Fitting a nanobody to a LytTr domain

The surface this nanobody covers is a patch of strands and neighbouring loops, where tyrosines and aliphatic side chains lie among positively charged lysines and an arginine. It belongs to a LytTr DNA-binding domain-containing protein from Arcicella.

Target sequence: MNSSTFPVVFVKNNQLLLYKEKLKISISEIILLEAHKNYTCLYICNGKRLVVPKTLKLFEDLLINHKFYRIHRTFLINYAHLKNYNADLGEVYLTQNIKAVASRRRKLDFEVQINYLS

Starting nanobody: QVQLQESGGGLVQAGGSLRLSCAASEHIDDTYSMGWFRQAPGKEREFVAAIMWSDGFTYYADSVKGRFTISRDNAKRTQYLQMSSLKPEDTAVYYCAATGGFQFGDRPEDADYWGQGTQVTVSS

The predicted pose of the binder on its target:
């Protein structure tokens, strides 16, 4: 933990804590995380979209034991929100009608991780 | 009740520059993003740019990246939009908006407070 003005992000009791714990999000409410140039956008169950000035890699590491899968350079998805998967196209369909596409490089690893059987 | 007041609009030739300002009547806490939307006649209000109040984090619509810069002065409770390389397509009423709850701030339905709007007209 540092004493800088930048928010510390961590996981405690199945919650993601942000902005000096001013914001607590249940991990089950996170549908998808999307990388942007200098921030990560979190897609939340009520249609909310939250801005966090941290890398997608940070979140991937924080959520490693919570069944989040990096399917693309820009997408980290929550398996708990997976509704359907089109393996031919690498298309992942999540709750809230959110769609993401796995990169060719990451598609096979994702399918192994979720025990996909064609 | 936070009131937002825009200033700096006007008529400018294509290729020119303008700076818009938006001052808040009261303190806006660090959960807010502040930014700009614009609305051309017959079109829906569209996102332009926003800045997160807590840390100065900025983001832009693709149509304005590289031409517009948003900034803030916390002491004056004011945010600024520096517009450069203006095009006739930038002609619109520009609205200041504030969106709380650490939200992204790029959807007009999420905004808590709106300014009255300031007209920007870019002549060809």
């Amino acid at each position: 933990m540092n004493s800088s003005t930048f928010p510390v992000v961590f996981v405690k009791n199945n919650q993601l804590l942000l902005y000096k714990e001013k914001l607590k999000i249940s991990i089950s409410e996170i549908i998808l995380l999307e990388a942007h140039k200098n921030y990560t956008c979190l897609y939340i169950c009520n249609g909310k979209r939250l801005v966090v000035p941290k890398t997608l890699k940070l979140f991937e590491d924080l959520l490693i034991n919570h069944k989040f899968y990096r399917i693309h350079r820009t997408f980290l998805i929550n398996y708990a929100h997976l509704k359907n998967y089109n393996a031919d196209l690498g298309e992942v369909y999540l709750t809230q009608n959110i769609k993401a596409v796995a990169s060719r490089r990451r598609k096979l690893d994702f399918e192994v991780q979720i025990n996909y059987l064609s | 009740q936070v009131q937002l007041q825009e200033s700096g609009g006007g008529l400018v030739q294509a290729g020119g520059s303008l700076r818009l300002s938006c001052a808040a009547s009261e303190h806006i806490d660090d959960t807010y993003s502040m930014g700009w939307f614009r609305q051309a006649p017959g079109k829906e209000r569209e996102f332009v740019a926003a800045i997160m109040w807590s840390d100065g984090f900025t983001y832009y619509a693709d149509s304005v990246k590289g031409r517009f810069t948003i900034s803030r002065d916390n002491a004056k409770r004011t945010q600024y939009l520096q517009m450069s390389s203006l095009k006739p397509e930038d002609t619109a009423v520009y609205y200041c908006a504030a969106t709380g709850g650490f939200q992204f701030g790029d959807r007009p339905e999420d905004a808590d407070y709106w300014g009255q709007g300031t007209q920007v007209t870019v002549s060809s």

Residues are numbered sequentially along each chain, without an antibody scheme. All structures and outcomes here are computed predictions, and none is measured in a lab.

At the start, the binder's CDR2 rests on the target around Y39, and its CDR3 runs along the target strand carrying R49 and V51. In CDR1, binder D30 forms a salt bridge with target K22. Every replacement below is in the binder.

What do F57Y and Q103L do together? F57 in CDR2 lies against target N38, Y39, V51 and P53, while Q103 in CDR3 grazes the target from K48 to V51. The variant is a poorer predicted binder, so the starting sequence remains the working design. It cannot be placed reliably on the target, leaving the loss unexplained.

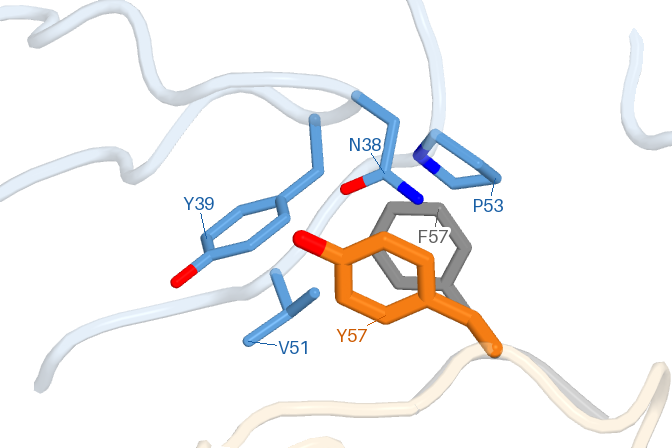
F57Y is laid onto the earlier pose, with the old side chain gray, the new one orange, and target N38, Y39, V51 and P53 blue. Only one of the repeated predictions is pictured each time, with dashes for its possible hydrogen bonds; only those that persist from model to model count as bonds in the text.

How does F57M fare alongside F104E? F57 has the contacts just described, and F104 in CDR3 covers target Y39, R49 and V51, with a backbone hydrogen bond to R49. This pair underperforms badly in silico and is dropped. No dependable pose emerges. Burying a charge on a largely nonpolar patch may be costly, though the methionine could also contribute.

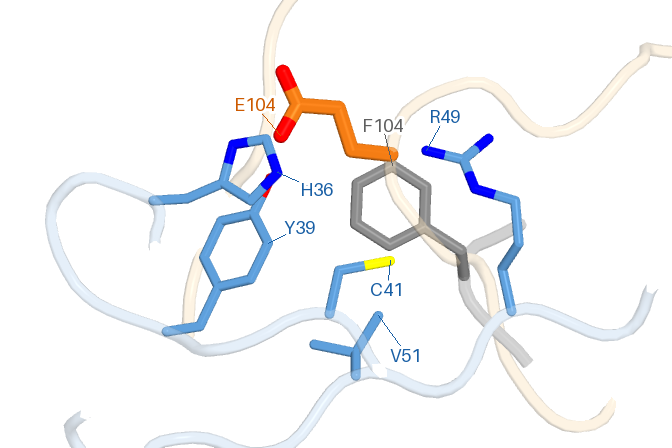
F104E is overlaid on the earlier pose beside target Y39, C41, R49 and V51.

What happens with D55E and F104L? D55 in CDR2 only brushes target P53, whereas F104 sits on Y39, R49 and V51. The result is a far better predicted binder and becomes the working design. L104 retains the ring's partners and the backbone bond, and E55 lightly touches target Y19. Binder F102 gains a backbone hydrogen bond with target V51, and binder D110 a salt bridge with R49. The smaller leucine may let CDR3 settle against the strand, but neither replacement is tested alone.

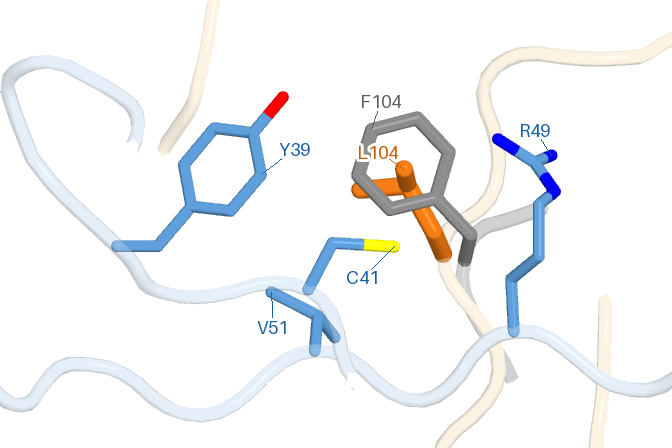
F104L is shown with target Y39, C41, R49 and V51.

How does CDR3 respond to G101V and R107Y? G101 skims target L50, and R107 now lies against target R49 despite their like charges. In silico the variant falls far behind the working design and is discarded. Its pose is uncertain. Any relief from charge repulsion may be outweighed by crowding at 101 or by losing the arginine's packing.

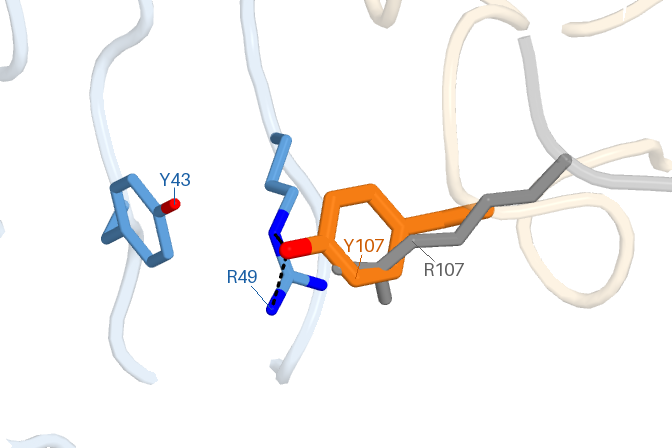
R107Y appears near target Y43 and R49.

What comes of Q103I with L104F, which restores the original ring? Q103 now leans on target K48, and L104 on Y39, R49 and V51. This is a much poorer predicted binder, so glutamine and leucine stay. I103 still meets K48, but F104 misses Y39, and binder R107 loses its packing against R49. That suggests leucine fits here better, although the branched isoleucine next door may share the blame.

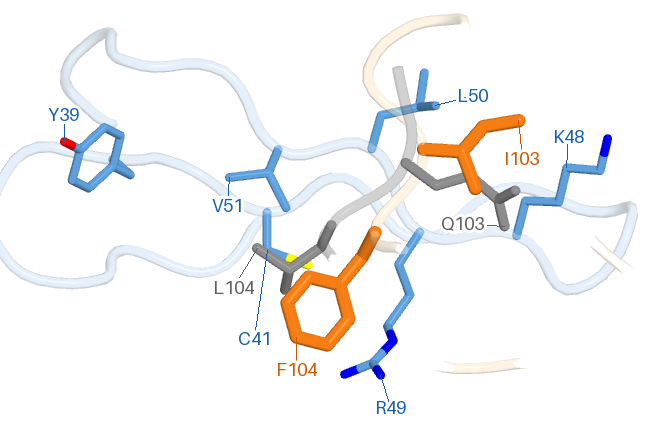
L104F and Q103I are drawn with target Y39, K48, R49 and V51.

What if G101F and F102A move a ring one place along CDR3? G101 hardly reaches target L50, while F102 nestles among Y19, K22 and L23 and bonds to the backbone of V51. The variant underperforms by a wide margin in silico and is set aside. With no trustworthy pose, one can only infer that alanine leaves a hollow, that 101 lacks room for a ring, or both.

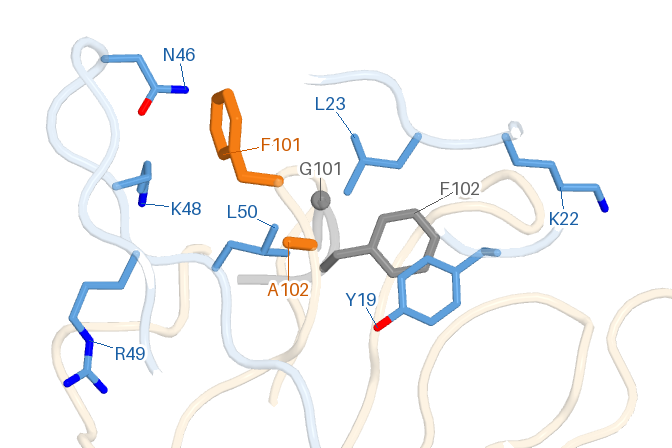
F102A and G101F are seen beside target Y19, K22, L23 and L50.

What is the effect of M52L and G105L? M52 in CDR2 makes glancing contact with target Y19 and V51, and G105 in CDR3 has no steady partner. The pair outperforms the working design in silico, and both replacements are carried forward. L52 rests on target Y19, binder T58 gains a backbone hydrogen bond to N38, and binder L104 reaches C41. L105 still has no lasting target contact. Closer CDR2 packing is a plausible cause, though a less flexible CDR3 could also help.

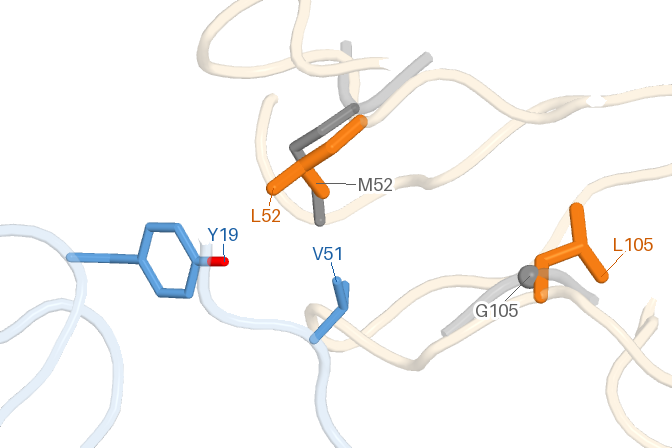
M52L and G105L are shown with target Y19 and V51.

Where do G101S and Q103M lead? G101 sits at the edge of target L50, and Q103 against K48. They give a poorer predicted binder and are not kept. S101 brushes target L23 and L50, and M103 touches L50 as well as K48. These added contacts do not explain the decline, but the loop may need glycine's backbone freedom.

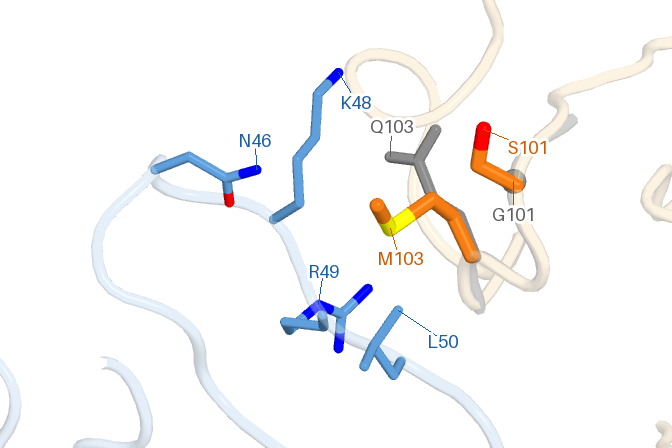
Q103M and G101S appear with target N46, K48, R49 and L50.

How do T58H and L104D compare with the working design? The backbone of T58 in CDR2 bonds to target N38, and L104 fills the space by Y39, C41, R49 and V51. Predicted binding is far poorer, and the working design stands. No reliable pose is found. As with glutamate earlier, an acid at 104 probably suits this patch badly even with R49 nearby, though the histidine's part is unknown.

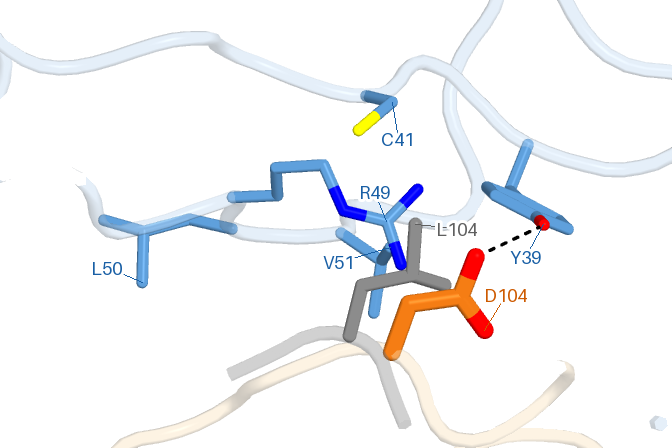
L104D is drawn among target Y39, C41, R49 and V51.

What follows from F102L and R107K? F102 contacts target Y19, K22 and L23, and R107 flanks R49. The variant strongly underperforms in silico and is rejected. K107 behaves much like the arginine, but L102 trades Y19 and K22 for target F6 and L18. Binder D30 and S54 pick up Y19, while binder L52, T58 and Y59 lose their holds on Y19, N38 and Y39. The ring at 102 may therefore help keep CDR2 seated.

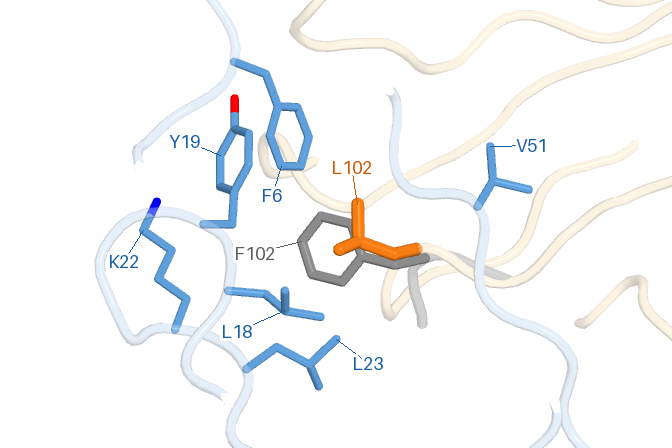
F102L is shown amid target F6, L18, Y19, K22 and L23.

What about L52V and F57L, both in CDR2? L52 touches target Y19, and F57 spans N38, Y39 and P53. The prediction is essentially unchanged, so the working design stays. V52 turns to target V51, and L57 keeps the same partners as the ring, suggesting that 57 need not be aromatic.

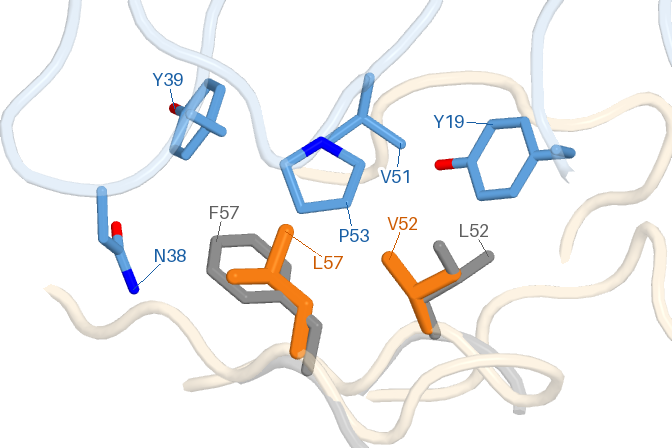
F57L and L52V are seen with target Y19, N38, Y39, V51 and P53.

How do S54W and D106Y play out? S54 in CDR2 just reaches target Y19, and D106 in CDR3 forms a salt bridge with R49. This variant is a far poorer predicted binder and goes no further. Its placement is unresolved. Tyrosine cannot supply the lost negative charge, which may matter, as may the bulk of tryptophan.

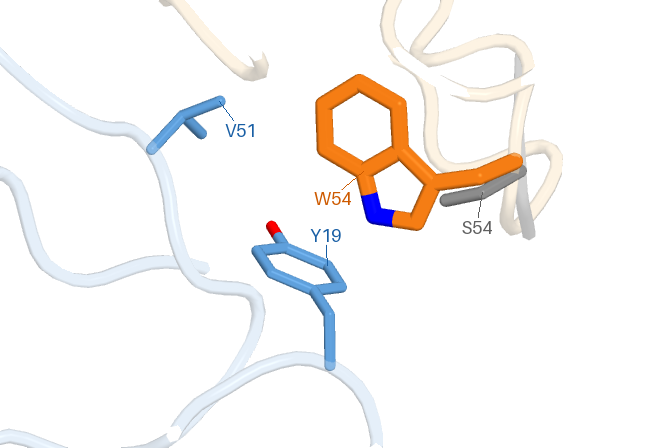
S54W is laid onto the earlier pose near target Y19 and V51.

And if S54W comes with F102Y instead? S54 again grazes target Y19, and F102 lies on Y19, K22 and L23. In silico the variant is about level with the working design, which is retained. W54 presses on Y19, and Y102 keeps Y19, L23 and the backbone bond to V51, but not K22. Since tryptophan is tolerated here, D106Y looks the likelier cause of the previous loss.

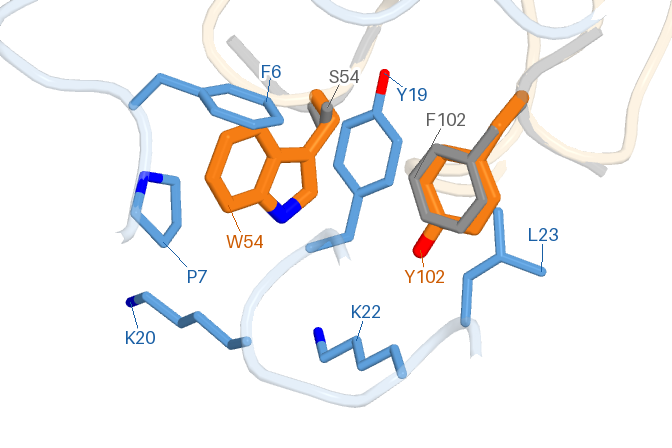
F102Y and S54W appear beside target Y19, K22 and L23.

What results from pairing F102L with L104M? F102 occupies the target's Y19, K22 and L23 patch, and L104 the one formed by Y39, C41, R49 and V51. The pair underperforms in silico and is left behind. The pose shifts, with L102 again moving to target F6 and L18, and M104 missing C41. New contacts appear, including a hydrogen bond from binder Q103 to K48, but binder L52, F57 and T58 part from Y19, P53 and N38 respectively. Losing the ring at 102 may again be unsettling CDR2.

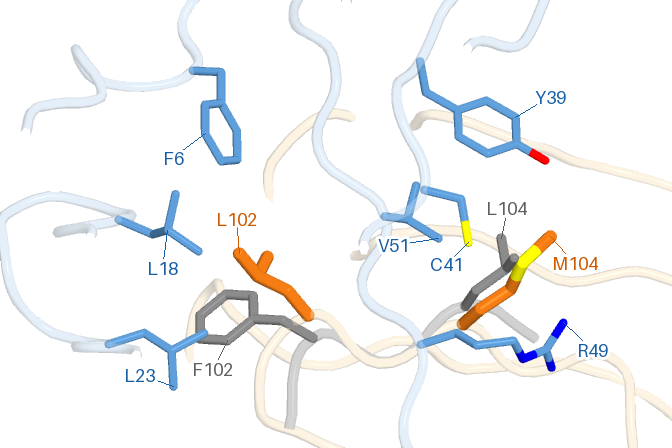
F102L and L104M are drawn with target F6, L18, L23, Y39, C41 and V51.

What do F57Y and L104A bring? F57 covers target N38, Y39 and P53, while L104 meets Y39, C41, R49 and V51. A much poorer predicted binder results, and neither replacement is adopted. Binder Y57 and D106 gain hydrogen bonds to target N38 and Y39 respectively, but T58 loses its bond and A104 touches only R49. The new polar contacts apparently cannot make up for the missing nonpolar packing.

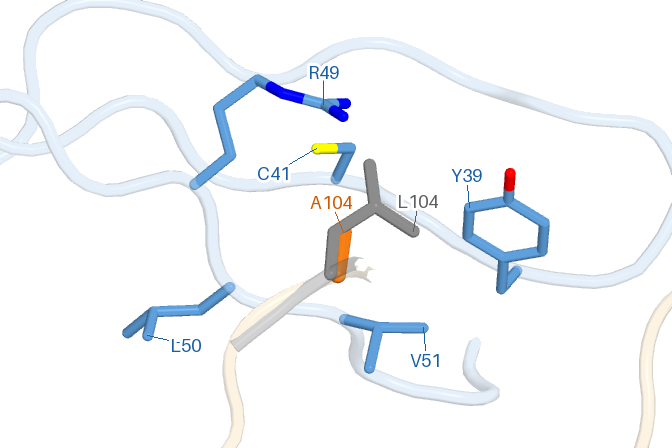
L104A is shown facing target Y39, C41, R49 and V51.

How does the design take Y59E and L104I? Y59 in CDR2 rests on target Y39, which L104 also touches along with C41, R49 and V51. The variant underperforms heavily in silico, leaving the working design in place. E59 still meets Y39 and binder E55 gains P53, but I104 misses C41, and binder L52 and T58 lose Y19 and N38. Isoleucine's different branching, the loss of the ring at 59, or both may be responsible.

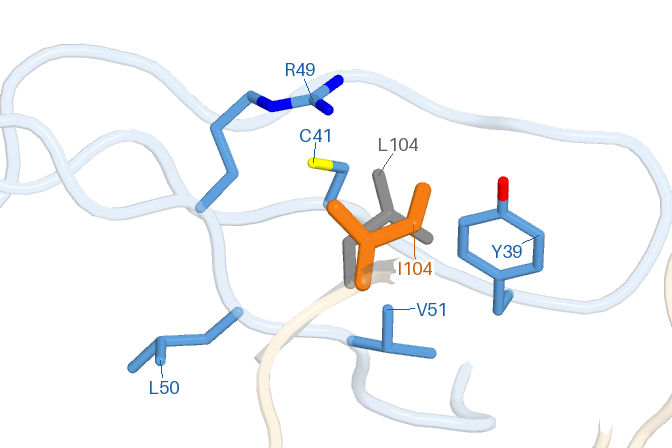
L104I is seen next to target Y39, C41, R49 and V51.

The best design overall carries M52L, D55E, F104L and G105L. It is a far better predicted binder than the start, and its interface is modelled with confidence.

Final nanobody: QVQLQESGGGLVQAGGSLRLSCAASEHIDDTYSMGWFRQAPGKEREFVAAILWSEGFTYYADSVKGRFTISRDNAKRTQYLQMSSLKPEDTAVYYCAATGGFQLLDRPEDADYWGQGTQVTVSS

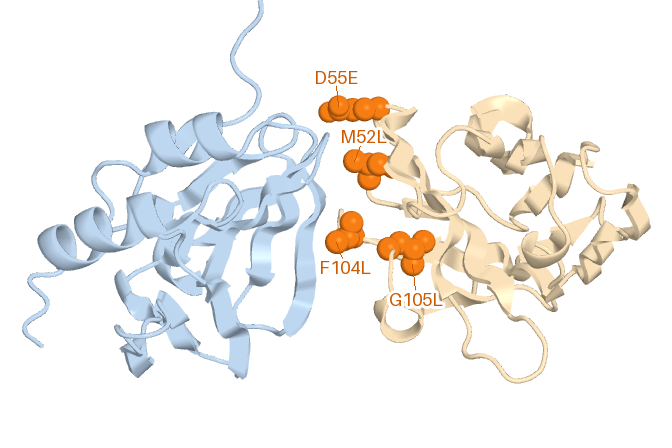
The whole final complex shows the target in pale blue and the binder in pale orange, with side chains that differ from the start as orange spheres.

Because replacements always come in pairs, the preferences of single positions are inferences. The predictions favor a CDR3 whose backbone pairs with the target strand at R49 and V51, anchored by nonpolar side chains. At binder position 104 they favor leucine, which reaches target Y39, C41 and V51. At 102 they favor an aromatic ring, phenylalanine or tyrosine, against target Y19 and L23.

Around these anchors, the favored design sets acids against the target's positive charges, with binder D106 and D110 at R49 and binder D30 at K22. Its CDR2 offers an aliphatic side chain at 52, phenylalanine at 57 (with leucine tolerated), a backbone hydrogen bond from T58 to target N38, and Y59 against target Y39.

The predictions disfavor variants that put an acid, alanine or a differently shaped nonpolar residue at 104, remove the ring at 102, or give up the charge at 106. They also favor leaving binder G101 and Q103 alone, since every variant that changes either one underperforms in silico.